Reshaping a minibinder for a flavodoxin domain-containing protein

Target sequence: MAVLVSYATAHGSTREIAEAVARQLSQQLAPIPVDCIPAAATPLLSSPEGNKYKAVVIGSAIHVGRWIAPGRRFLKQNEPYLSSGNPDVPRVWAFSVGMPPTDDDLAKEEVSMDKWLRERLRLQGHRLFRGAFDKADLPWIIRLIFACCVPEDKTRFGDSRDWPAIRAWADGVGTRIKEEAVPS

Starting binder sequence: QFNEDSYEARMIKERVKTFSDETARALIRILESELEELREDDDDDEDEIEIIIFMLDLLNDKLG

A model of the two together, with the target as the first chain:
């Protein structure tokens, strides 16, 4: 038995969140191994290599209201297995990473992403975290679109990650993994 | 699937309505050029392509 934290990141802030989640889970669940793997490198969950994972946390950065493509591909590739009713199907948690300008926008985007995810998966839980946003990391064409269309006070730059909240969420996930691992 | 209710998408939609036709045509030229370049590359550009297409659709609809 193992636990997977899989992540889709554009510039690394989501990877660091995924790594913090994996560290918290690894400390809490020892000696159960916790792997932290990019979504693009994660084996199919139905495969022999992926079937060992009985709990999965999948996280992705959000660009303009959507999980980025590696995250969407991970879901598309694994959705048939995860929705199959197979007793080996892992329990799944998700997190999303974005830079909503207000807490009201955060709540709205969290609900929207939660709905989108639950249309595809049976989720145990989902949370939206703020990430880190360095303007220099954006492709020039996206910088142009934002400069033309999005007021500067509505674009969050810098590191907005709430590490205590991320660790607390991961701790809650770990507690649920322990409780839900009990046989019927 | 592109979330048109995102804060970025809403702001882009509202701002595009205010562009002059001259600005809209200039942006279309820039965006079409970049889109062509990105389509010649691998799949890592998927999200950029989707955002560019969203913007182009808005600009073209504005111009009629």
């Amino acid at each position: 038995m193992a636990v997977l934290v899989s992540y889709a990141t554009a510039h690394g802030s989501t990877r660091e969140i995924a790594e913090a989640v994996a560290r918290q889970l690894s400390q809490q669940l020892a000696p159960i191994p916790v792997d932290c793997i990019p979504a693009a490198a994660t084996p199919l969950l139905s495969s022999p290599e992926g079937n060992k994972y009985k709990a999965v946390v999948i996280g992705s950065a959000i660009h303009v209201g959507r999980w980025i493509a590696p995250g969407r591909r991970f879901l598309k590739q694994n959705e048939p297995y995860l929705s199959s009713g197979n007793p080996d199907v892992p329990r799944v948690w998700a997190f999303s990473v974005g830079m909503p300008p207000t807490d009201d926008d955060l709540a709205k985007e969290e609900v929207s992403m939660d709905k989108w995810l639950r249309e595809r998966l049976r989720l145990q839980g989902h949370r939206l975290f703020r990430g880190a946003f360095d303007k220099a990391d954006l492709p020039w064409i996206i910088r142009l679109i934002f400069a033309c269309c999005v007021p500067e006070d509505k674009t969050r730059f810098g590191d907005s990650r709430d590490w205590p909240a991320i660790r607390a969420w991961a701790d809650g996930v770990g507690t649920r993994i322990k409780e839900e691992a009990v046989p019927s | 699937q592109f979330n048109e209710d995102s804060y970025e998408a809403r702001m882009i939609k509202e701002r595009v309505k205010t562009f002059s036709d001259e600005t809209a045509r200039a942006l279309i030229r820039i965006l079409e050029s970049e889109l062509e370049e990105l389509r010649e590359d691998d799949d890592d550009d998927e999200d950029e392509i989707e955002i560019i297409i969203f913007m182009l659709d808005l600009l073209n609809d504005k111009l009629g």

The target is a flavodoxin domain-containing protein, and the binder has 64 residues. The site includes a target stretch from H63 to R73, a loop at M99 to P101 with a helix nearby, and a largely hydrophobic run from P139 to K154. The starting binder has no reliable placement on it. All structures and binding effects here come from computation, and none has been measured.

Each trial edits the working design, meaning the best binder so far, and is compared with it.

Trial 1. What is the predicted effect of L31Y on binding?

Result: Negative. The edit puts a larger, more polar aromatic side chain in the binder's second helix. Neither version settles into a trustworthy pose, so contacts cannot explain the decline. L31 stays.

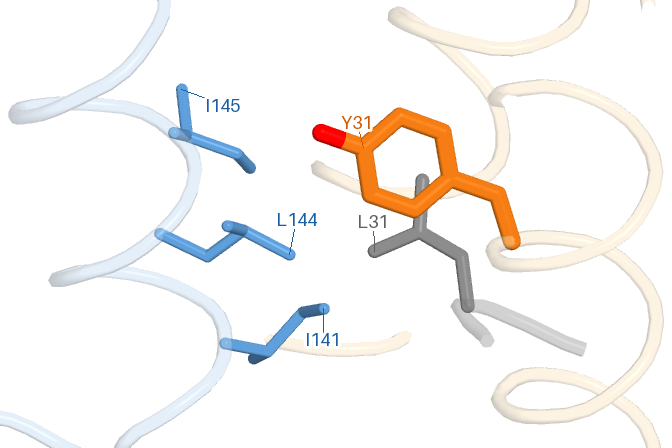
L31Y beside target I141, L144 and I145, with the old side chain gray, the new one orange and target residues blue. Only one of the repeated predictions is pictured each time, with dashes for its possible hydrogen bonds; the discussion ignores those that don't recur across predictions.

Trial 2. How does Y7W affect the computed favourability of binding?

Result: It goes up. The binder gains a confident pose, with W7 in its first helix resting against target M99, P100 and P101. Tryptophan's broad ring system plausibly covers this nonpolar loop better than tyrosine can. Y7W enters the working design.

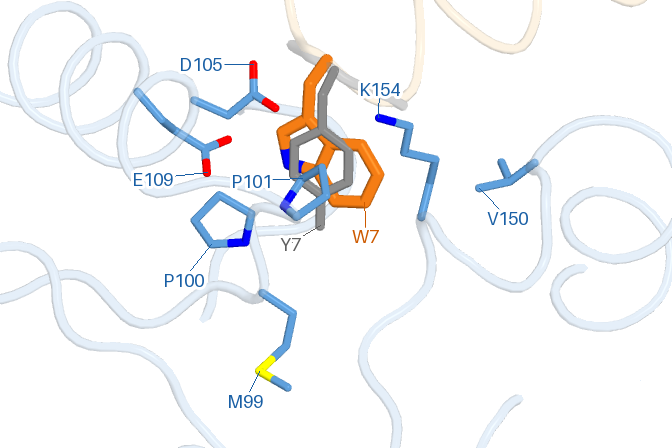
Y7W with target M99, P100, P101 and nearby residues.

Trial 3. Does M11Q give the target a stronger predicted partner than the working design?

Result: No, a roughly equivalent one. In the first helix, M11 lies against target K154, while glutamine also reaches V150 and P151. Binder F19 and L27 lose touch with target C148, however, so the gains and losses may cancel. M11 stays.

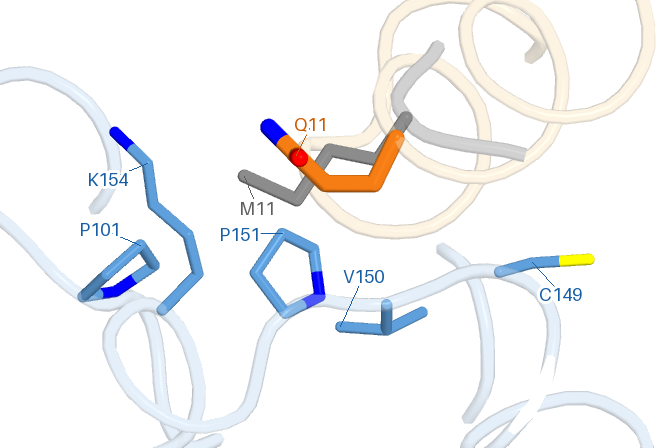
M11Q with target V150, P151 and K154.

Trial 4. What effect do A9S and E50D together have on modelled binding?

Result: Positive. Position 9 in the first helix only grazes target V64, before and after. In the third helix, E50 forms salt bridges with target R66 and R72, whereas the shorter D50 pairs with R66 alone and packs against it. Binder D47 gains a salt bridge to R66 too.

Gathering acids around this arginine may outweigh the packing lost by binder F19 and L27 on target C148, and by binder I51 on target I142. Neither edit is tested alone, and both are carried forward.

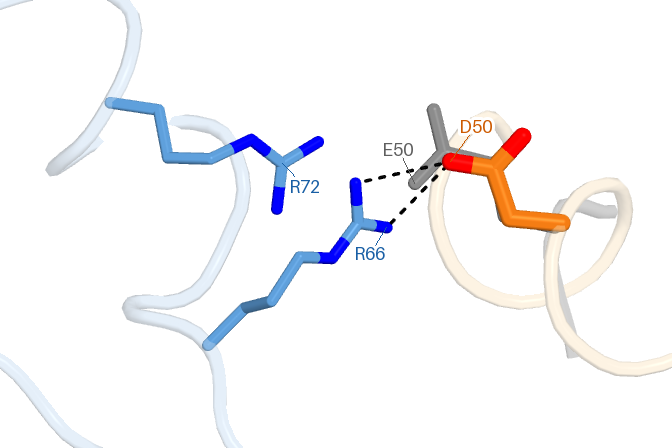
E50D with target R66 and R72.

Trial 5. How does predicted binding respond to Q1G, M11S and R15N?

Result: It becomes less favourable. At the binder's N-terminus, G1 makes a backbone hydrogen bond to target R66, which Q1 only brushes. In the first helix, S11 trades methionine's packing on target V150 and K154 for a hydrogen bond to the backbone of C149. N15 still touches target C149, but its hydrogen bond moves there from the backbone of C148.

Short polar side chains may cover this patch less well, though the cost cannot be assigned to one edit. None is kept.

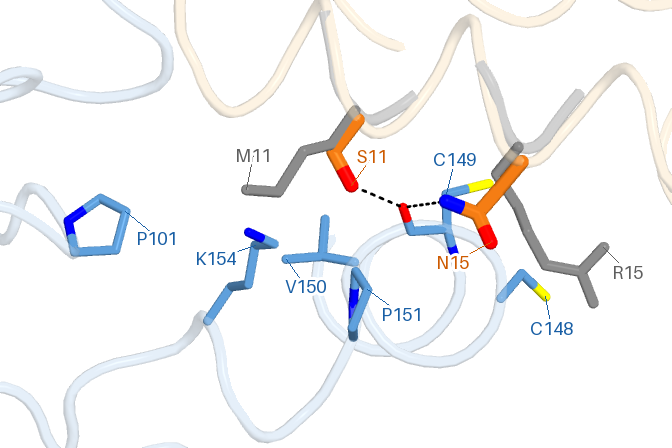
M11S and R15N with target C148, C149, V150 and K154.

Trial 6. Is a binder with R15N and I51P expected to be a stronger partner?

Result: No, a weaker one. N15 again shifts its hydrogen bond from target C148 to C149. In the third helix, I51 packs against target V64 and I145, while proline touches I142 instead. Proline lacks the backbone NH that a helix uses for hydrogen bonding, so it may disturb the helix, but R15N could also contribute. Both are dropped.

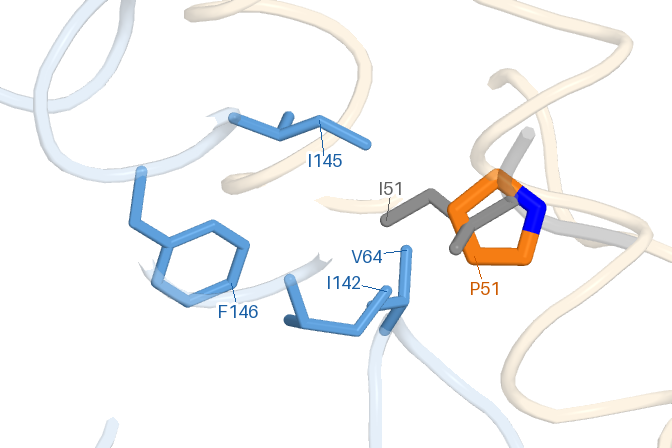
I51P with target V64, I142 and I145.

Trial 7. What do E8R and E48K do to computed binding?

Result: The effect is strongly negative, and the pose becomes unreliable. E8, in the first helix, packs on target V64 close to the like-charged E109, so arginine might seem a natural fit. E48, in the third, lies on target P139 and I142. Adding positive charge could weaken attraction to the target's arginines, but without a dependable pose that remains a guess. Both glutamates stay.

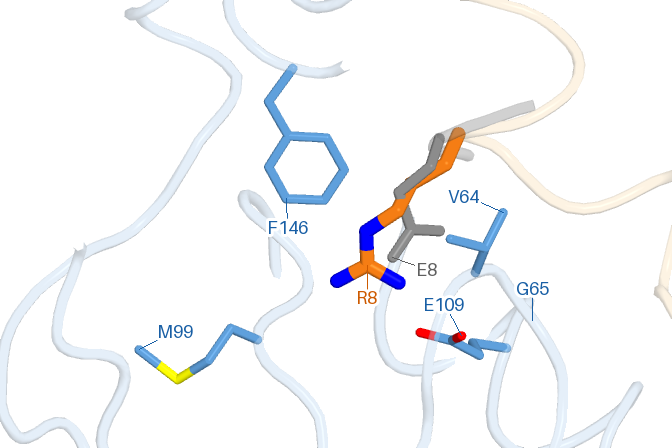
E8R with target V64, E109 and F146.

Trial 8. How is the predicted favourability of binding affected by Q1R, I12V and D50S?

Result: It falls sharply, leaving no credible pose. Q1 has little contact to lose, but I12 in the first helix packs on target I145 and C149, and D50 pairs with target R66. Trimming the hydrophobic side chain and removing the acid could each hurt, as could placing a new arginine near R66. All are rejected.

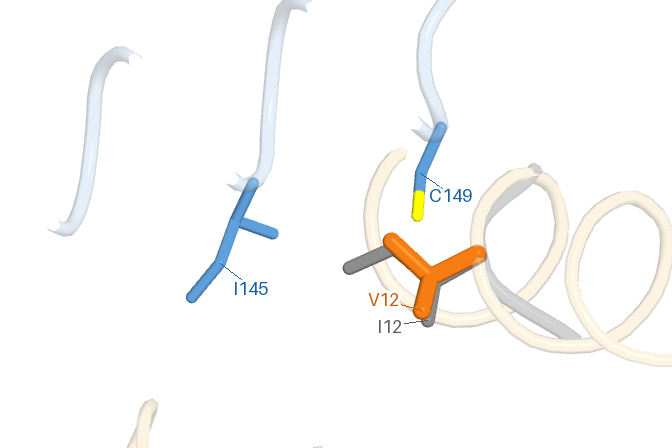
I12V with target I145 and C149.

Trial 9. Does I12F make a stronger partner in the model?

Result: No, a far weaker one. This edit alone is enough to leave the binder's placement uncertain. Phenylalanine is hydrophobic too, so the space beside target I145 and C149 probably demands a particular shape, which branched isoleucine supplies and a large flat ring does not. I12 stays.

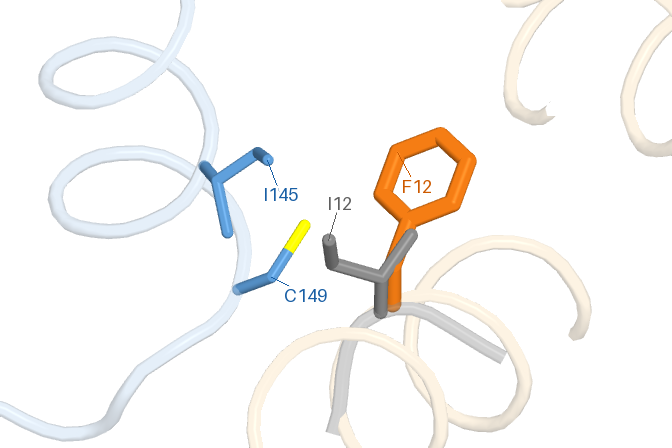
I12F with target I145 and C149.

Trial 10. What is the expected effect of I12V and E48R on binding?

Result: Strongly negative. V12 keeps target C149 but no longer reaches I145, and R48 keeps target P139 but loses I142. Binder L31, E34 and M55 also lose contacts with target I145, W140 and C149, respectively. The hydrophobic face appears to loosen, despite a new hydrogen bond from binder E8 to the backbone of target V64. Neither edit is kept.

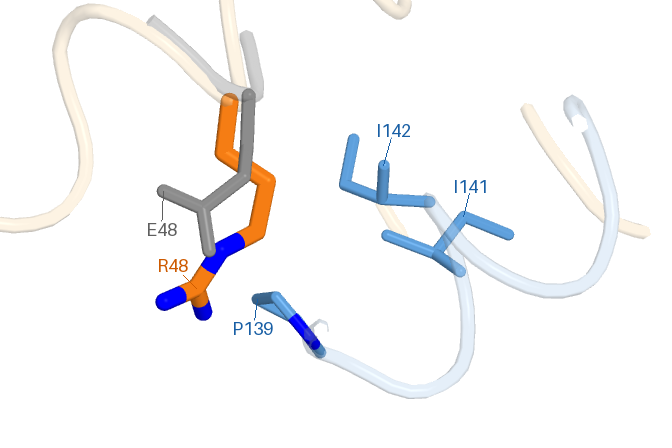
E48R with target P139, I141 and I142.

Trial 11. How do Q1G, F2P and E48V change the modelled favourability of binding?

Result: It goes up. G1 makes its backbone hydrogen bond to target R66, and P2 takes over phenylalanine's packing on target V64. Binder N3 gains a backbone-to-backbone hydrogen bond with V64, suggesting that the terminal loop now fits more closely. V48 gives up target P139 but keeps I142, a nonpolar neighbour that should suit valine better than glutamate.

Binder E8 also reaches target F146, and binder I30 reaches target L144. The credit belongs to the set, which joins the working design.

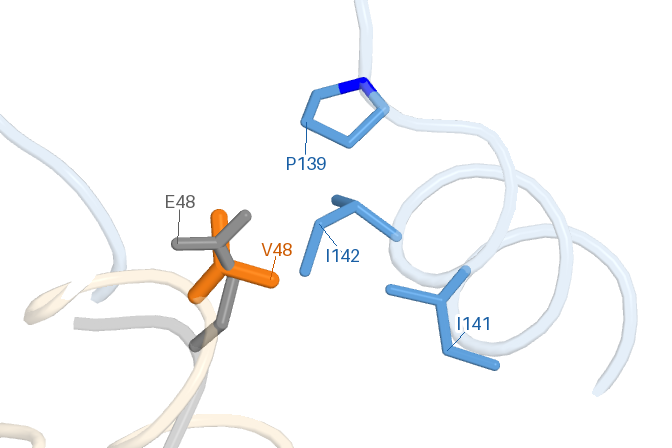
E48V with target P139, I141 and I142.

Trial 12. Do G1Q, P2Q and I51V give the target a stronger predicted partner?

Result: No, a weaker one. Q1 has no lasting contact with the target, and Q2 moves from target V64 to W116. Binder N3 loses its backbone bond to V64, and binder D47 its salt bridge to target R66. V51 touches target V64 and I142 just as I51 does, so the terminal loop is the likelier, though unproven, culprit. The edits are discarded.

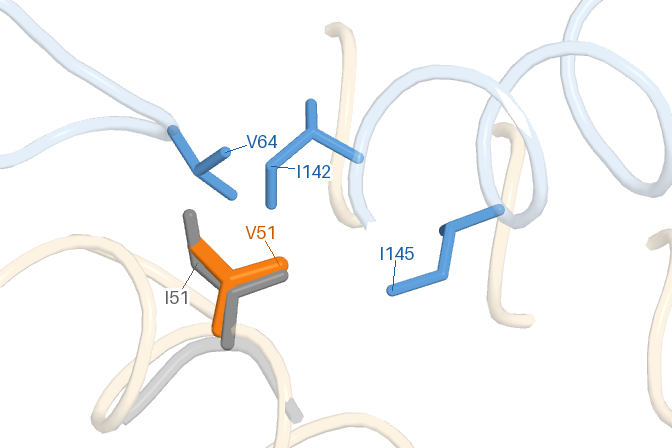
I51V with target V64, I142 and I145.

Trial 13. What effect do I12T and D44E have on predicted binding?

Result: Strongly negative. Loop position 44 makes no consistent target contact with either acid. T12 still touches target C149, but binder E8 loses target F146 and binder F19 loses C149, while other contacts appear. A smaller, polar side chain at position 12 is the natural suspect, although the contacts hardly explain so large a drop. Neither edit stays.

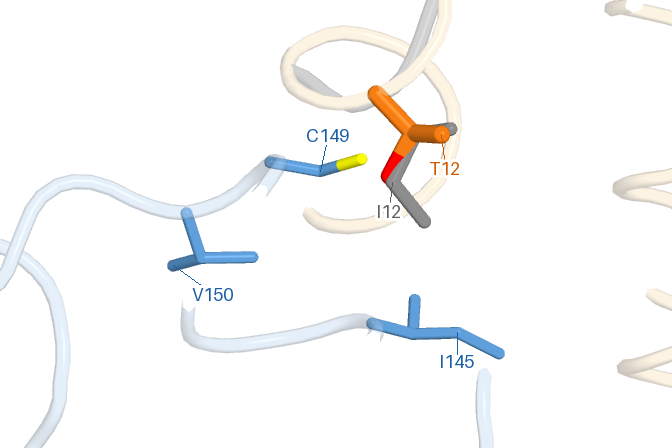
I12T with target I145, C149 and V150.

Trial 14. How does computed binding fare with N3K, I12V and I52N?

Result: It becomes much less favourable, and no dependable pose remains. In the working design, N3 hydrogen bonds to target V64 and S112 and packs on G65, I12 touches target C149, and I52 in the third helix rests on target I141. Lysine may be too long for the first site, valine too small for the second and asparagine too polar for the third. None is adopted.

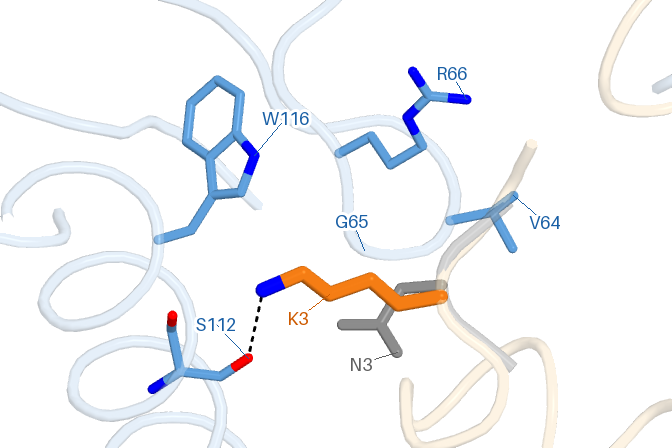
N3K with target V64, G65 and S112.

Trial 15. Is the binder with M55V predicted to be a stronger partner?

Result: No, an about equal one. In the third helix, M55 spans target I145 and C149, while the shorter valine reaches only I145. Binder E8 loses target F146, but new packing by binder F19 and L27 on target C148 and L144 may compensate. M55 stays.

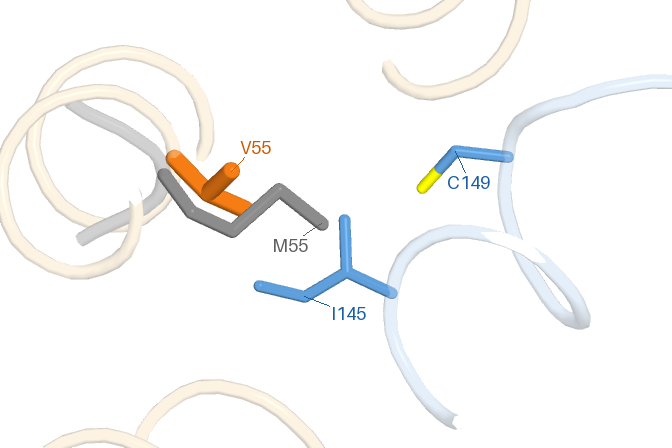
M55V with target I145 and C149.

The best design overall comes from trial 11 and carries Q1G, F2P, Y7W, A9S, E48V and E50D. It has a confident modelled interface and is predicted to bind far better than the start.

Final binder sequence: GPNEDSWESRMIKERVKTFSDETARALIRILESELEELREDDDDDEDVIDIIIFMLDLLNDKLG

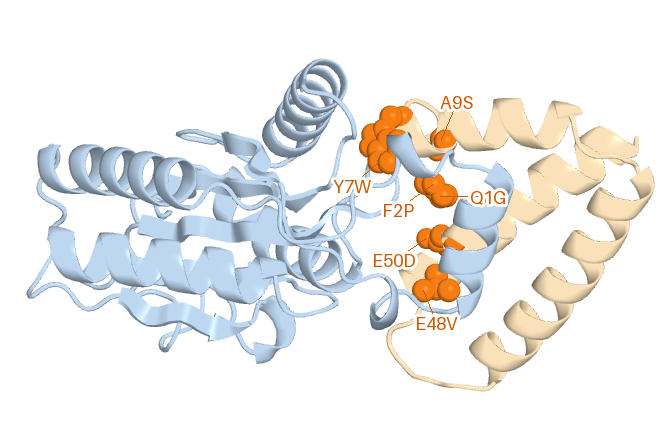
The final complex, with the target pale blue, the binder pale orange and side chains that differ from the start as orange spheres.

So what does this target want? The predictions favor tryptophan at binder position 7 against the target's proline loop, and nonpolar cover for target W140 to C149 from binder I12, I30, L31, V48, I51, I52 and M55. Position 12 looks especially demanding: phenylalanine fares badly alone, as does every combination containing valine or threonine there. Positions 11 and 55 are more forgiving, accepting glutamine and valine respectively.

On the polar side, the models favor acids at binder positions 46, 47 and 50 facing target R66 and R72, and a G1, P2, N3 terminus lying along target V64 to R66. Binder R15 and E34 add hydrogen bonds to target C148 and W140. The predictions argue against tyrosine at position 31 and, on evidence from combined edits only, against positive charge at 8 or 48, asparagine at 15, proline at 51 and removing the acid at 50.